Mutating a nanobody against a DUF86 domain protein

The target was a DUF86 domain-containing protein from Eubacteriales, or possibly one domain of it. The site was a largely helical surface where the two ends of the chain came together, mixing hydrophobic side chains with charged and polar ones.

Target sequence: MILNIDYDKVRNKLLFIQENLKKLEELRNFTKEEFLNDFRNVDSAKYLLQTSIEAMLDIANHIIARNRWGKVESNRDSFEILHQNRIIDKNDIETYFLMAKFRNRIVHMYIEVDNETIYNVLQNNLKDIKRFVDTISMNI

Starting nanobody: QLQLVESGGGLVQAGGSLRLSCTASGSTLYMGWFRQGPGKEREFVAYIFILTGTTYYADSVKGRFTISRDNAKNTLYLQMNSLKSEDTAVYYCAAKSLRERRPNVWGKGTRVTVSS

Folding the sequences together gives this model.
């Protein structure tokens, strides 16, 4: 089935995520000590991760709304609906939901995310964001 | 309106190397190579996601073939090393048009013949 989407809007958001990923890869190249010793590394990583995950959610919700696949009441609903409609793999539902929860922690000023957690996300989870970009690219 | 033009095919000895090129006229989010050997169905060889550079290879070519892209030239490459007689085929560049979930735009193909 052909997806009903605003192709240019989705493509532009994918480009935005990819530009963020390039910068995140540069930050990933620091050692833990180098990364943690400069607040600019940590603040940049937080912002780039936050805005990338926001763009992922925007894409998911755009696709669901344009195809009238149902009402989205939570971020987990968005990824489950994408899976039900064969856009993403079942194993990715939990991964992307945890990213949405991680983004919520970053944006809440009174909830601390320790800087080592940010570094660990750089080392381990950029591949998940890349996989989302590839998955959407395949489907649009 | 997306059009693909392959080049670089030819005759090569087993164990040799060859580089195929494909120039695209238009935008796509992933491109790849397929091939069709004599009397066989068209089979997947490799593809690359344009935005991320992520690559995938058929098991039969993994470690021997490398797909890459020059974004400035809008050109897809397939570097084929350690060629075998079973690599003899017409090689097709492929891409997908908008709203398709699989490649649906094809070049004319370029013939690769691997001699013993």
């Amino acid at each position: 089935m052909i997806l009903n989407i605003d192709y240019d809007k989705v493509r532009n958001k994918l480009l935005f995520i990819q530009e963020n990923l390039k910068k995140l890869e540069e930050l990933r190249n620091f050692t833990k000590e180098e990364f943690l010793n400069d607040f600019r590394n940590v603040d940049s990583a937080k912002y780039l991760l936050q805005t990338s995950i926001e763009a992922m959610l925007d894409i998911a919700n755009h696709i669901i709304a344009r195809n009238r696949w149902g009402k989205v009441e939570s971020n987990r609903d968005s990824f489950e609906i994408l899976h039900q409609n064969r856009i993403i793999d079942k194993n990715d539902i939990e991964t992307y939901f945890l990213m949405a929860k991680f983004r919520n922690r970053i944006v809440h000023m009174y909830i601390e995310v320790d800087n080592e957690t940010i570094y660990n996300v750089l080392q381990n989870n950029l591949k998940d964001i890349k996989r989302f970009v590839d998955t959407i690219s395949m489907n649009i | 309106q997306l059009q693909l033009v392959e080049s670089g095919g030819g005759l090569v000895q087993a164990g040799g190397s060859l580089r195929l090129s494909c120039t695209a006229s238009g935008s796509t989010l992933y491109m790849g190579w397929f091939r069709q050997g004599p009397g066989k169905e068209r089979e997947f060889v490799a593809y690359i996601f344009i935005l991320t550079g992520t690559t995938y290879y058929a098991d039969s070519v993994k470690g021997r073939f490398t797909i890459s892209r020059d974004n400035a030239k809008n050109t897809l490459y397939l570097q084929m090393n350690s060629l075998k007689s079973e690599d003899t085929a017409v090689y097709y560049c492929a891409a997908k048009s908008l709203r398709e979930r699989r490649p649906n735009v094809w070049g004319k193909g370029t013939r690769v013949t691997v001699s013993s």

Numbering runs sequentially along each chain and follows no antibody scheme. All structures and outcomes came from computational prediction, not from an assay.

At the start, the binder's second loop lay against target Leu14, Leu15 and the helix around Asp134, while its third loop reached toward the target's chain ends. Each mutant was made from the best design so far, the incumbent, and compared with it.

The first mutant changed binder arginine 99 to aspartate and arginine 101 to proline. Arg99 had rested on target Ile2, and Arg101 had hydrogen-bonded to target Asn139. The modelled interaction became far weaker, with no reliable placement of the binder. Either the charge changes or proline's backbone restriction could have unsettled the loop.

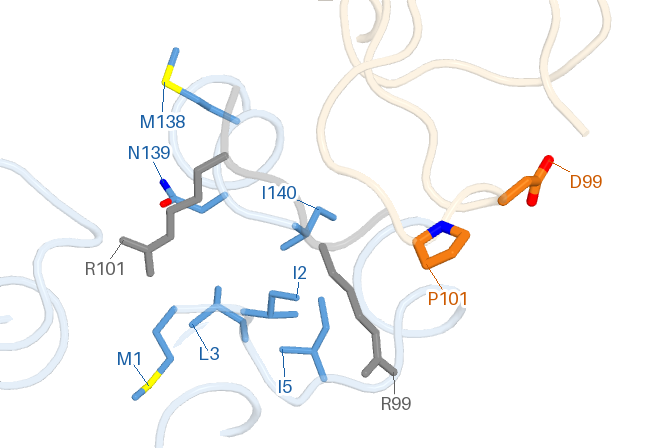
Arginine 99 to aspartate and arginine 101 to proline, overlaid on the earlier pose near target Ile2 and Asn139, with old side chains gray, new ones orange and target residues blue. These views use one predicted model apiece and draw its polar contacts as dashes; the description keeps to bonds found in a majority of the models.

Leucine 98 to phenylalanine came with arginine 99 to tyrosine, replacing residues that touched target Tyr7 and Ile2, respectively. The mutant scored far below the incumbent, and its pose was uncertain. Two adjacent rings may have been hard to accommodate, though neither could be blamed individually.

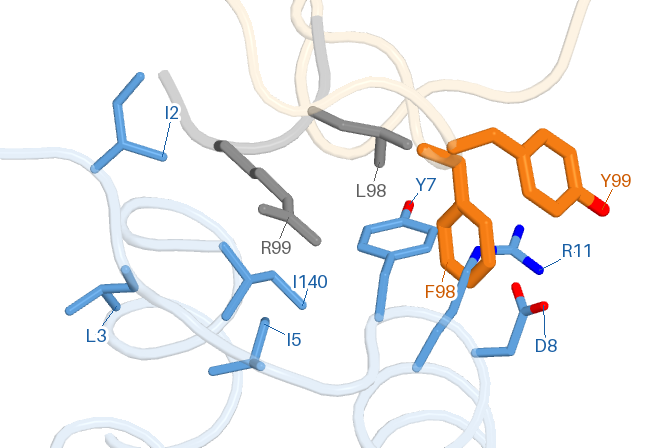
Leucine 98 to phenylalanine and arginine 99 to tyrosine, overlaid near target Ile2 and Tyr7.

In the second loop, leucine 51 to arginine altered a side chain nestled among target Leu14, Leu15 and Val133. This was predicted to diminish binding greatly, and no dependable complex emerged. A charged group was probably a poor match for that hydrophobic patch, since burying a charge means stripping away its water.

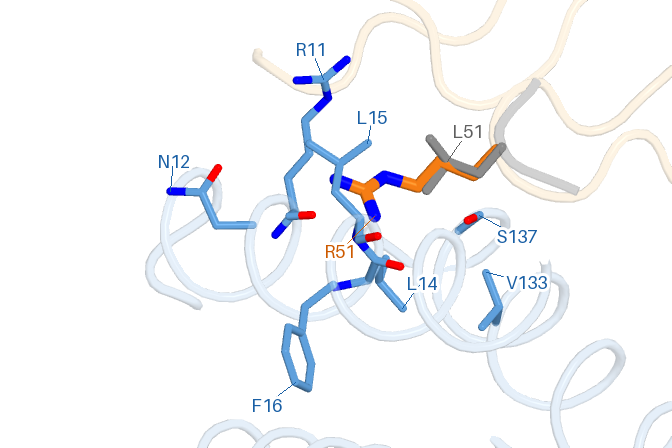
Leucine 51 to arginine, overlaid near target Leu14, Leu15 and Val133.

Threonine 54 to serine was paired with arginine 101 to proline. The old residues had hydrogen-bonded to target Asp134 and Asn139, respectively. The mutant scored about level with the incumbent and was not kept. Ser54 preserved the bond to Asp134, Pro101 lay against target Met1, and binder Arg99 picked up target Tyr7. Serine retains threonine's hydroxyl, and the new packing may have offset the lost bond to Asn139.

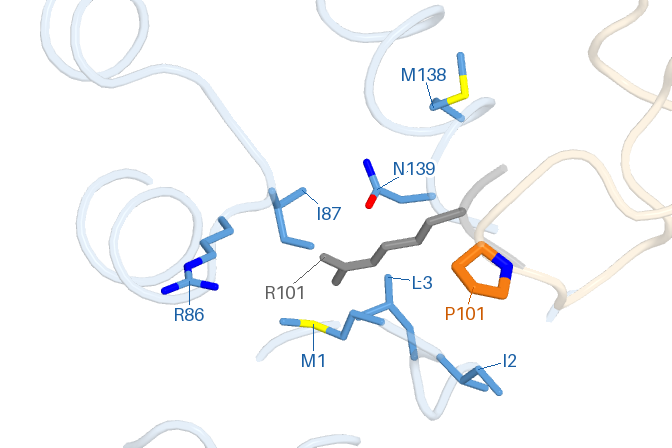
Arginine 101 to proline, near target Met1 and Asn139.

Threonine 52 to valine changed a residue that fitted against target Lys130, Val133 and Asp134 and hydrogen-bonded to the last of these. The modelled interaction weakened sharply, leaving no trustworthy pose. Valine has nearly the same shape as threonine but carries a methyl in place of the hydroxyl, so the comparison suggested that the bond to Asp134 mattered.

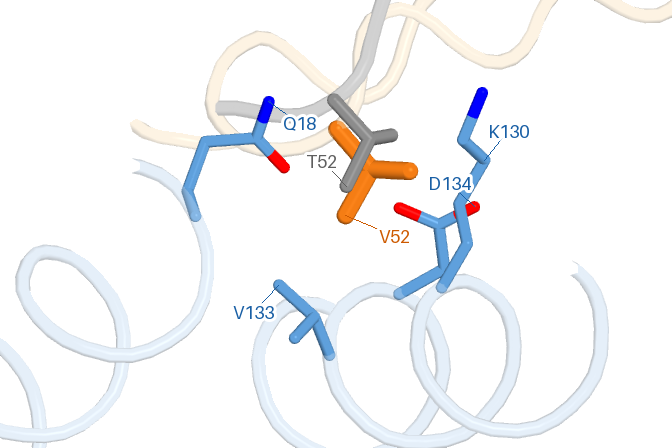
Threonine 52 to valine, overlaid near target Lys130, Val133 and Asp134.

The next mutant combined threonine 52 to tyrosine with serine 97 to tyrosine. Thr52 had been bonded to target Asp134, whereas Ser97 only grazed target Ile140. The pair scored far below the incumbent and could not be placed reliably. Tyrosine holds its hydroxyl much farther out than threonine does, perhaps too far here, but bulk at 97 could also have contributed.

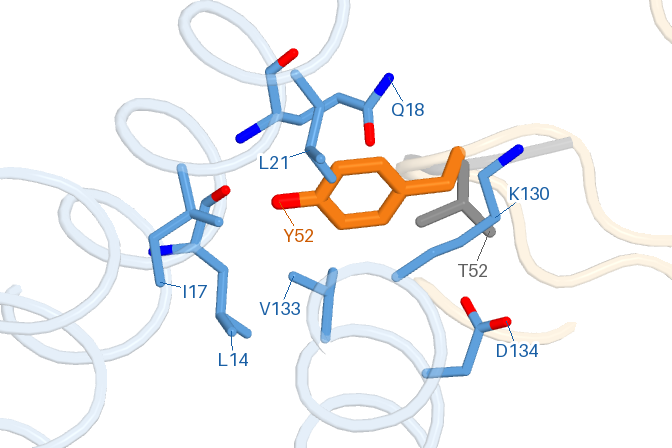
Threonine 52 to tyrosine, overlaid near target Gln18, Lys130, Val133 and Asp134.

Phenylalanine 49 to lysine replaced a ring lying against target Asp134 and Met138. Predicted binding was greatly diminished, and the arrangement of the complex was unclear. Although lysine can pair with aspartate, its thin, flexible chain probably could not replace the broad surface that the ring offered Met138.

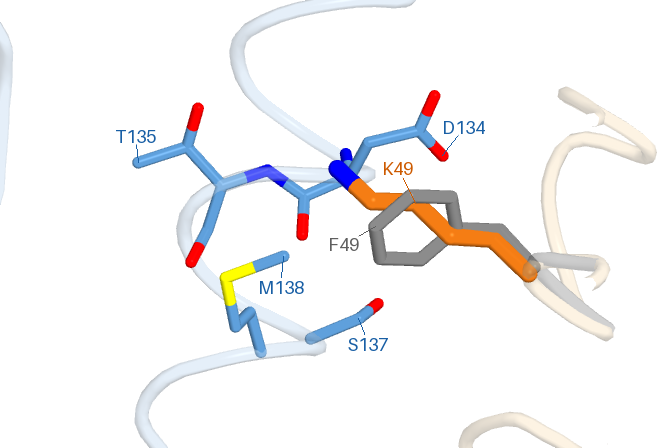
Phenylalanine 49 to lysine, overlaid near target Asp134 and Met138.

Lysine 96 to arginine and glutamate 100 to aspartate were tried together. Lys96 had hydrogen-bonded to the backbone of target Ile140, and Glu100 had brushed target Met138 and Ile140. The modelled interaction was much weaker, without a credible pose. Both charges were conserved, which pointed to side-chain length or shape at one or both positions.

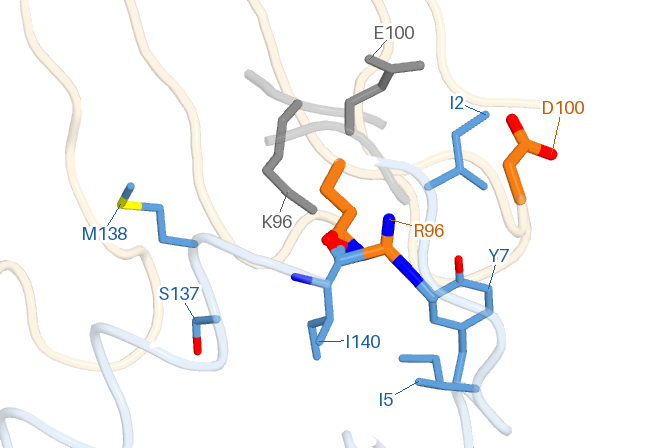
Lysine 96 to arginine and glutamate 100 to aspartate, near target Met138 and Ile140.

Arginine 99 to aspartate was then made alone, removing the side chain that rested on target Ile2. It was predicted to boost binding greatly, and the mutant became the incumbent. The pose shifted, and the backbones of binder Asp99, Ser97 and Leu51 formed hydrogen bonds to target Arg11, Tyr7 and Gln18, respectively, with Leu51 also pressing against Gln18. In exchange, binder Leu29 left target Ser137, Leu98 stopped packing against Tyr7, and Arg101 lost its bond to Asn139.

An acidic residue probably let the loop approach Arg11 more easily than arginine had, although the bond seen there used the backbone. This same mutation had scored poorly alongside proline 101, which was itself tolerated in another pairing, so the effects did not appear to add independently.

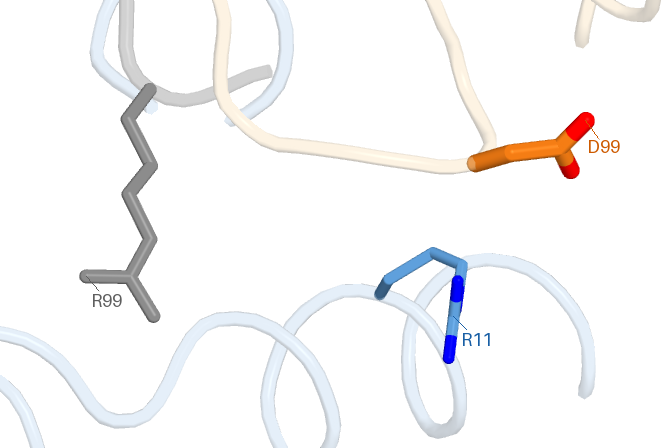
Arginine 99 to aspartate beside target Arg11, with the old binder overlaid on the new pose.

With Asp99 carried forward, leucine 51 to serine shortened the side chain now touching target Leu14, Gln18 and Val133. The mutant scored far below the incumbent and had no dependable pose. Serine could in principle make the same backbone bond to Gln18, so lost hydrophobic packing was the likelier cause.

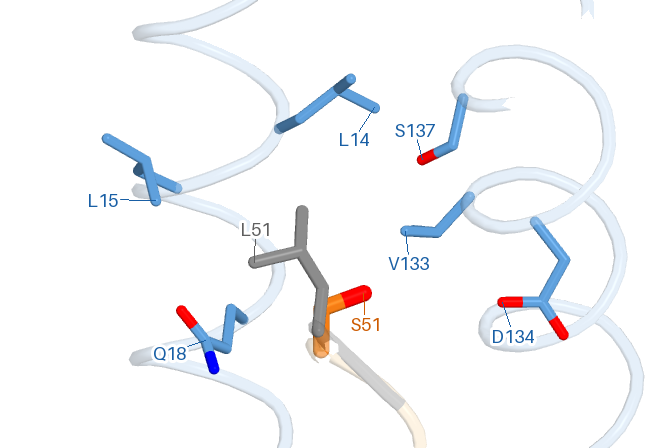
Leucine 51 to serine, overlaid near target Leu14, Gln18 and Val133.

Leucine 98 to aspartate changed a residue that lay against target Arg11 and Leu15 while its backbone bonded to target Tyr7. The modelled interaction became far weaker, and the binder's position was uncertain. A nearby arginine was apparently not enough to favor an acid: leucine probably suited Leu15 and the hydrocarbon stem of Arg11 better.

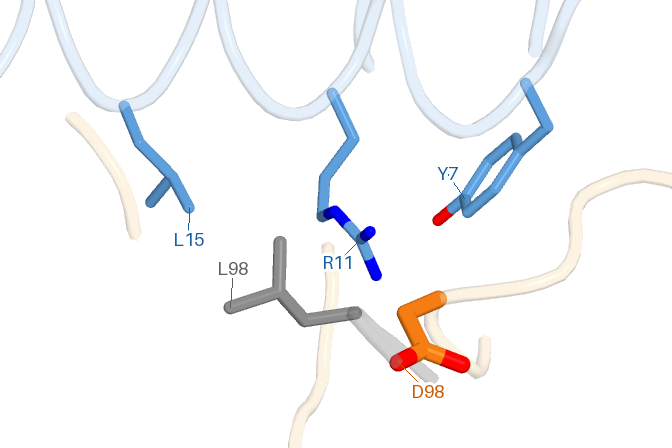
Leucine 98 to aspartate, overlaid near target Tyr7, Arg11 and Leu15.

Threonine 54 to serine returned, this time with asparagine 104 to methionine. Thr54 had hydrogen-bonded to target Asp134, and Asn104 had no consistent partner on the target. The mutant scored above the incumbent and replaced it, carrying both mutations forward. Ser54 kept the bond, Met104 also made no lasting target contact, and binder Arg101 lost a bond to the backbone of target Ile140. These contacts did not explain the gain, and neither mutation could take sole credit.

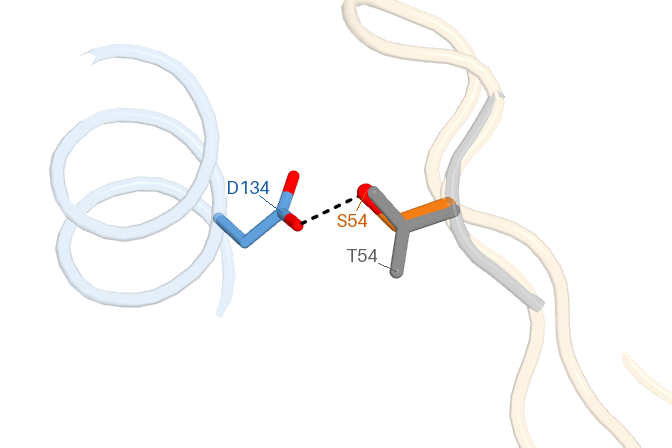
Threonine 54 to serine, beside target Asp134.

Isoleucine 50 to leucine and lysine 96 to histidine altered residues that, in the current pose, only skimmed target Gln18 and Ile140, respectively. Together they were predicted to diminish binding severely, and no reliable pose was found. Such light contacts did not account for the loss; one or both residues may have supported the binder's own loops.

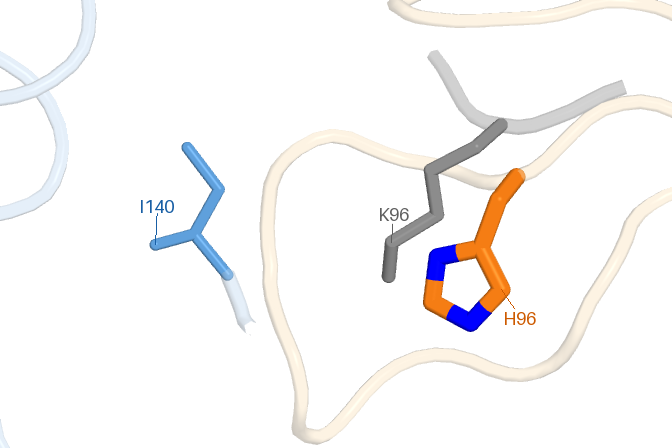
Lysine 96 to histidine, overlaid near target Ile140.

Leucine 98 to tyrosine put a ring where leucine had touched target Arg11 and Leu15. This scored far below the incumbent. Tyr98 still lay against Arg11, and its backbone bonded to both target Tyr7 and Arg11, but the contact with Leu15 was gone. The extra hydrogen bond apparently could not make up for leucine's hydrophobic fit.

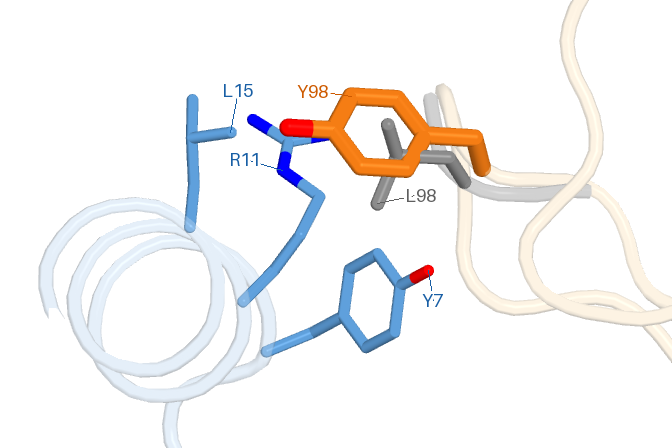
Leucine 98 to tyrosine, near target Tyr7, Arg11 and Leu15.

Leucine 51 to threonine was combined with threonine 52 to aspartate. Between them, the old residues had covered target Leu14, Gln18, Lys130, Val133 and Asp134. The modelled interaction weakened greatly, with no convincing placement. Reduced packing at 51 and repulsion between Asp52 and target Asp134 were both plausible causes.

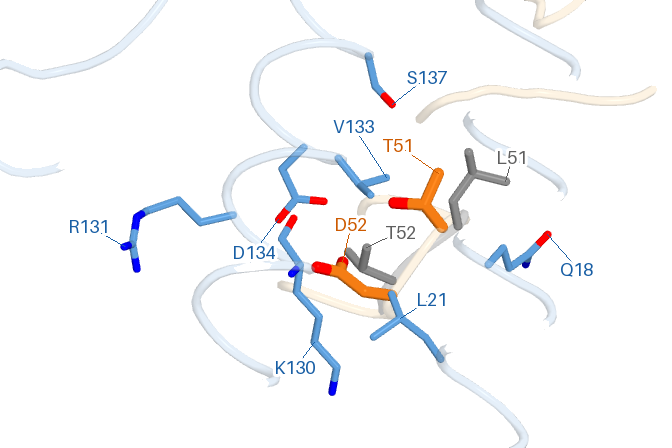
Leucine 51 to threonine and threonine 52 to aspartate, overlaid near target Gln18, Val133 and Asp134.

Tyrosine 30 to lysine accompanied leucine 51 to serine. Tyr30 had leaned on target Ser137 and Met138, and Leu51 on target Leu14, Gln18 and Val133. The mutant scored far below the incumbent, and its pose was unresolved. Serine 51 had already been very costly alone, so this revealed little about position 30.

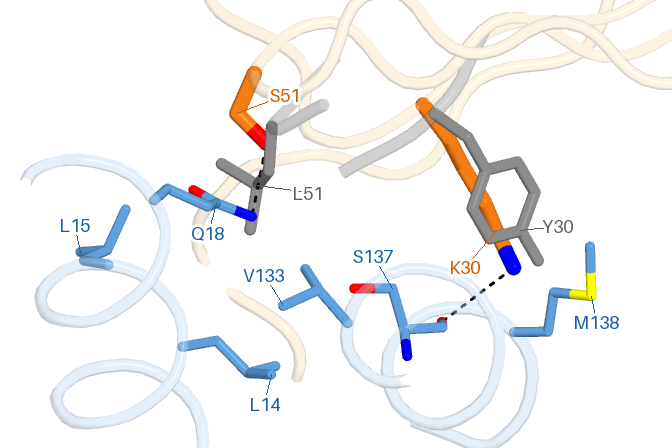
Tyrosine 30 to lysine and leucine 51 to serine, near target Leu14, Val133, Ser137 and Met138.

Serine 54 to glycine was made with leucine 98 to tyrosine. Ser54 had bonded to target Asp134, and Leu98 had contacted target Arg11 and Leu15. Predicted binding diminished steeply. In a shifted pose, Gly54 hardly reached Asp134, and Tyr98 again gained a backbone bond to Arg11 while losing Leu15. Tyrosine alone had caused a large drop, so the cost of removing the hydroxyl at 54 remained unknown.

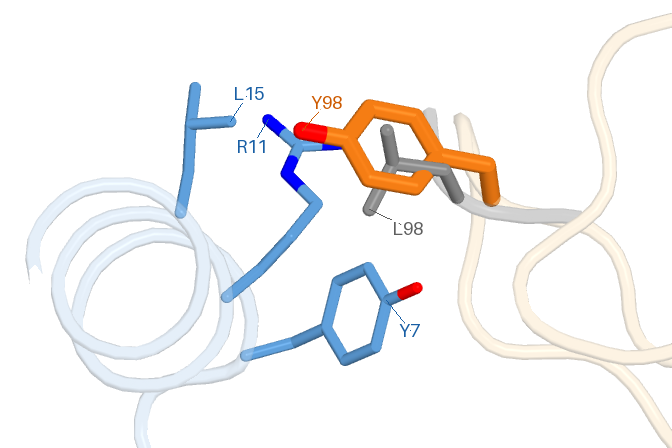
Leucine 98 to tyrosine in the double mutant, near target Tyr7, Arg11 and Leu15.

Threonine 52 to tryptophan replaced the small residue tucked against target Lys130 and Val133 and bonded to target Asp134. The modelled interaction was far weaker, and the binder could not be placed with confidence. The large ring probably crowded the helix and, like valine, offered no hydroxyl to Asp134.

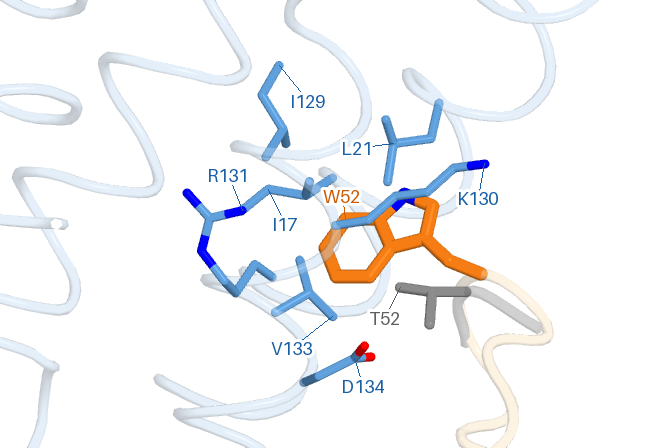
Threonine 52 to tryptophan, overlaid near target Leu21, Lys130, Val133 and Asp134.

The best design overall carried threonine 54 to serine, arginine 99 to aspartate and asparagine 104 to methionine. It scored far above the starting nanobody, and its interface was predicted with confidence.

Final nanobody: QLQLVESGGGLVQAGGSLRLSCTASGSTLYMGWFRQGPGKEREFVAYIFILTGSTYYADSVKGRFTISRDNAKNTLYLQMNSLKSEDTAVYYCAAKSLDERRPMVWGKGTRVTVSS

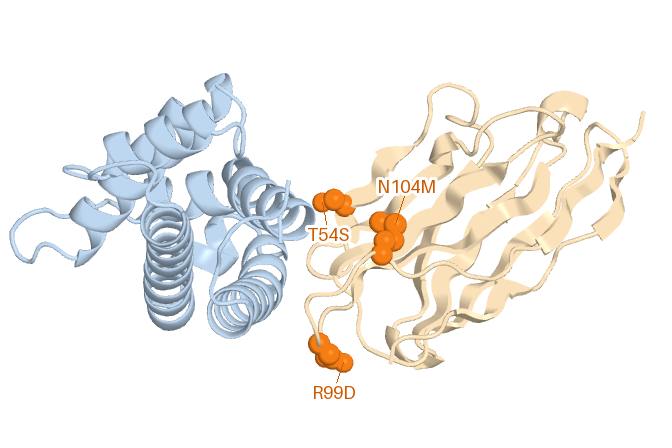
The whole final complex, with the target pale blue, the binder pale orange and side chains that differ from the start as orange spheres.

Against this target, the predictions favored two hydrophobic anchors on the binder: Leu51 against target Leu14, Gln18 and Val133, and Leu98 against target Arg11 and Leu15. They also favored small hydroxyl side chains facing target Asp134, with threonine at 52 and serine or threonine at 54. An aromatic ring at 49 suited the surface around target Met138, which binder Tyr30 also covered, although its contribution was never isolated.

The one gain traceable to a single mutation came from aspartate in place of arginine at binder position 99, with the backbone of residues 97 to 99 bonding to target Tyr7 and Arg11. The predictions argued against charged or polar replacements for either leucine anchor, a ring at 98, lysine at 49, added bulk or a missing hydroxyl at 52, and proline at 101 alongside Asp99. They also suggested keeping binder Lys96, though its replacements were tested only with other mutations.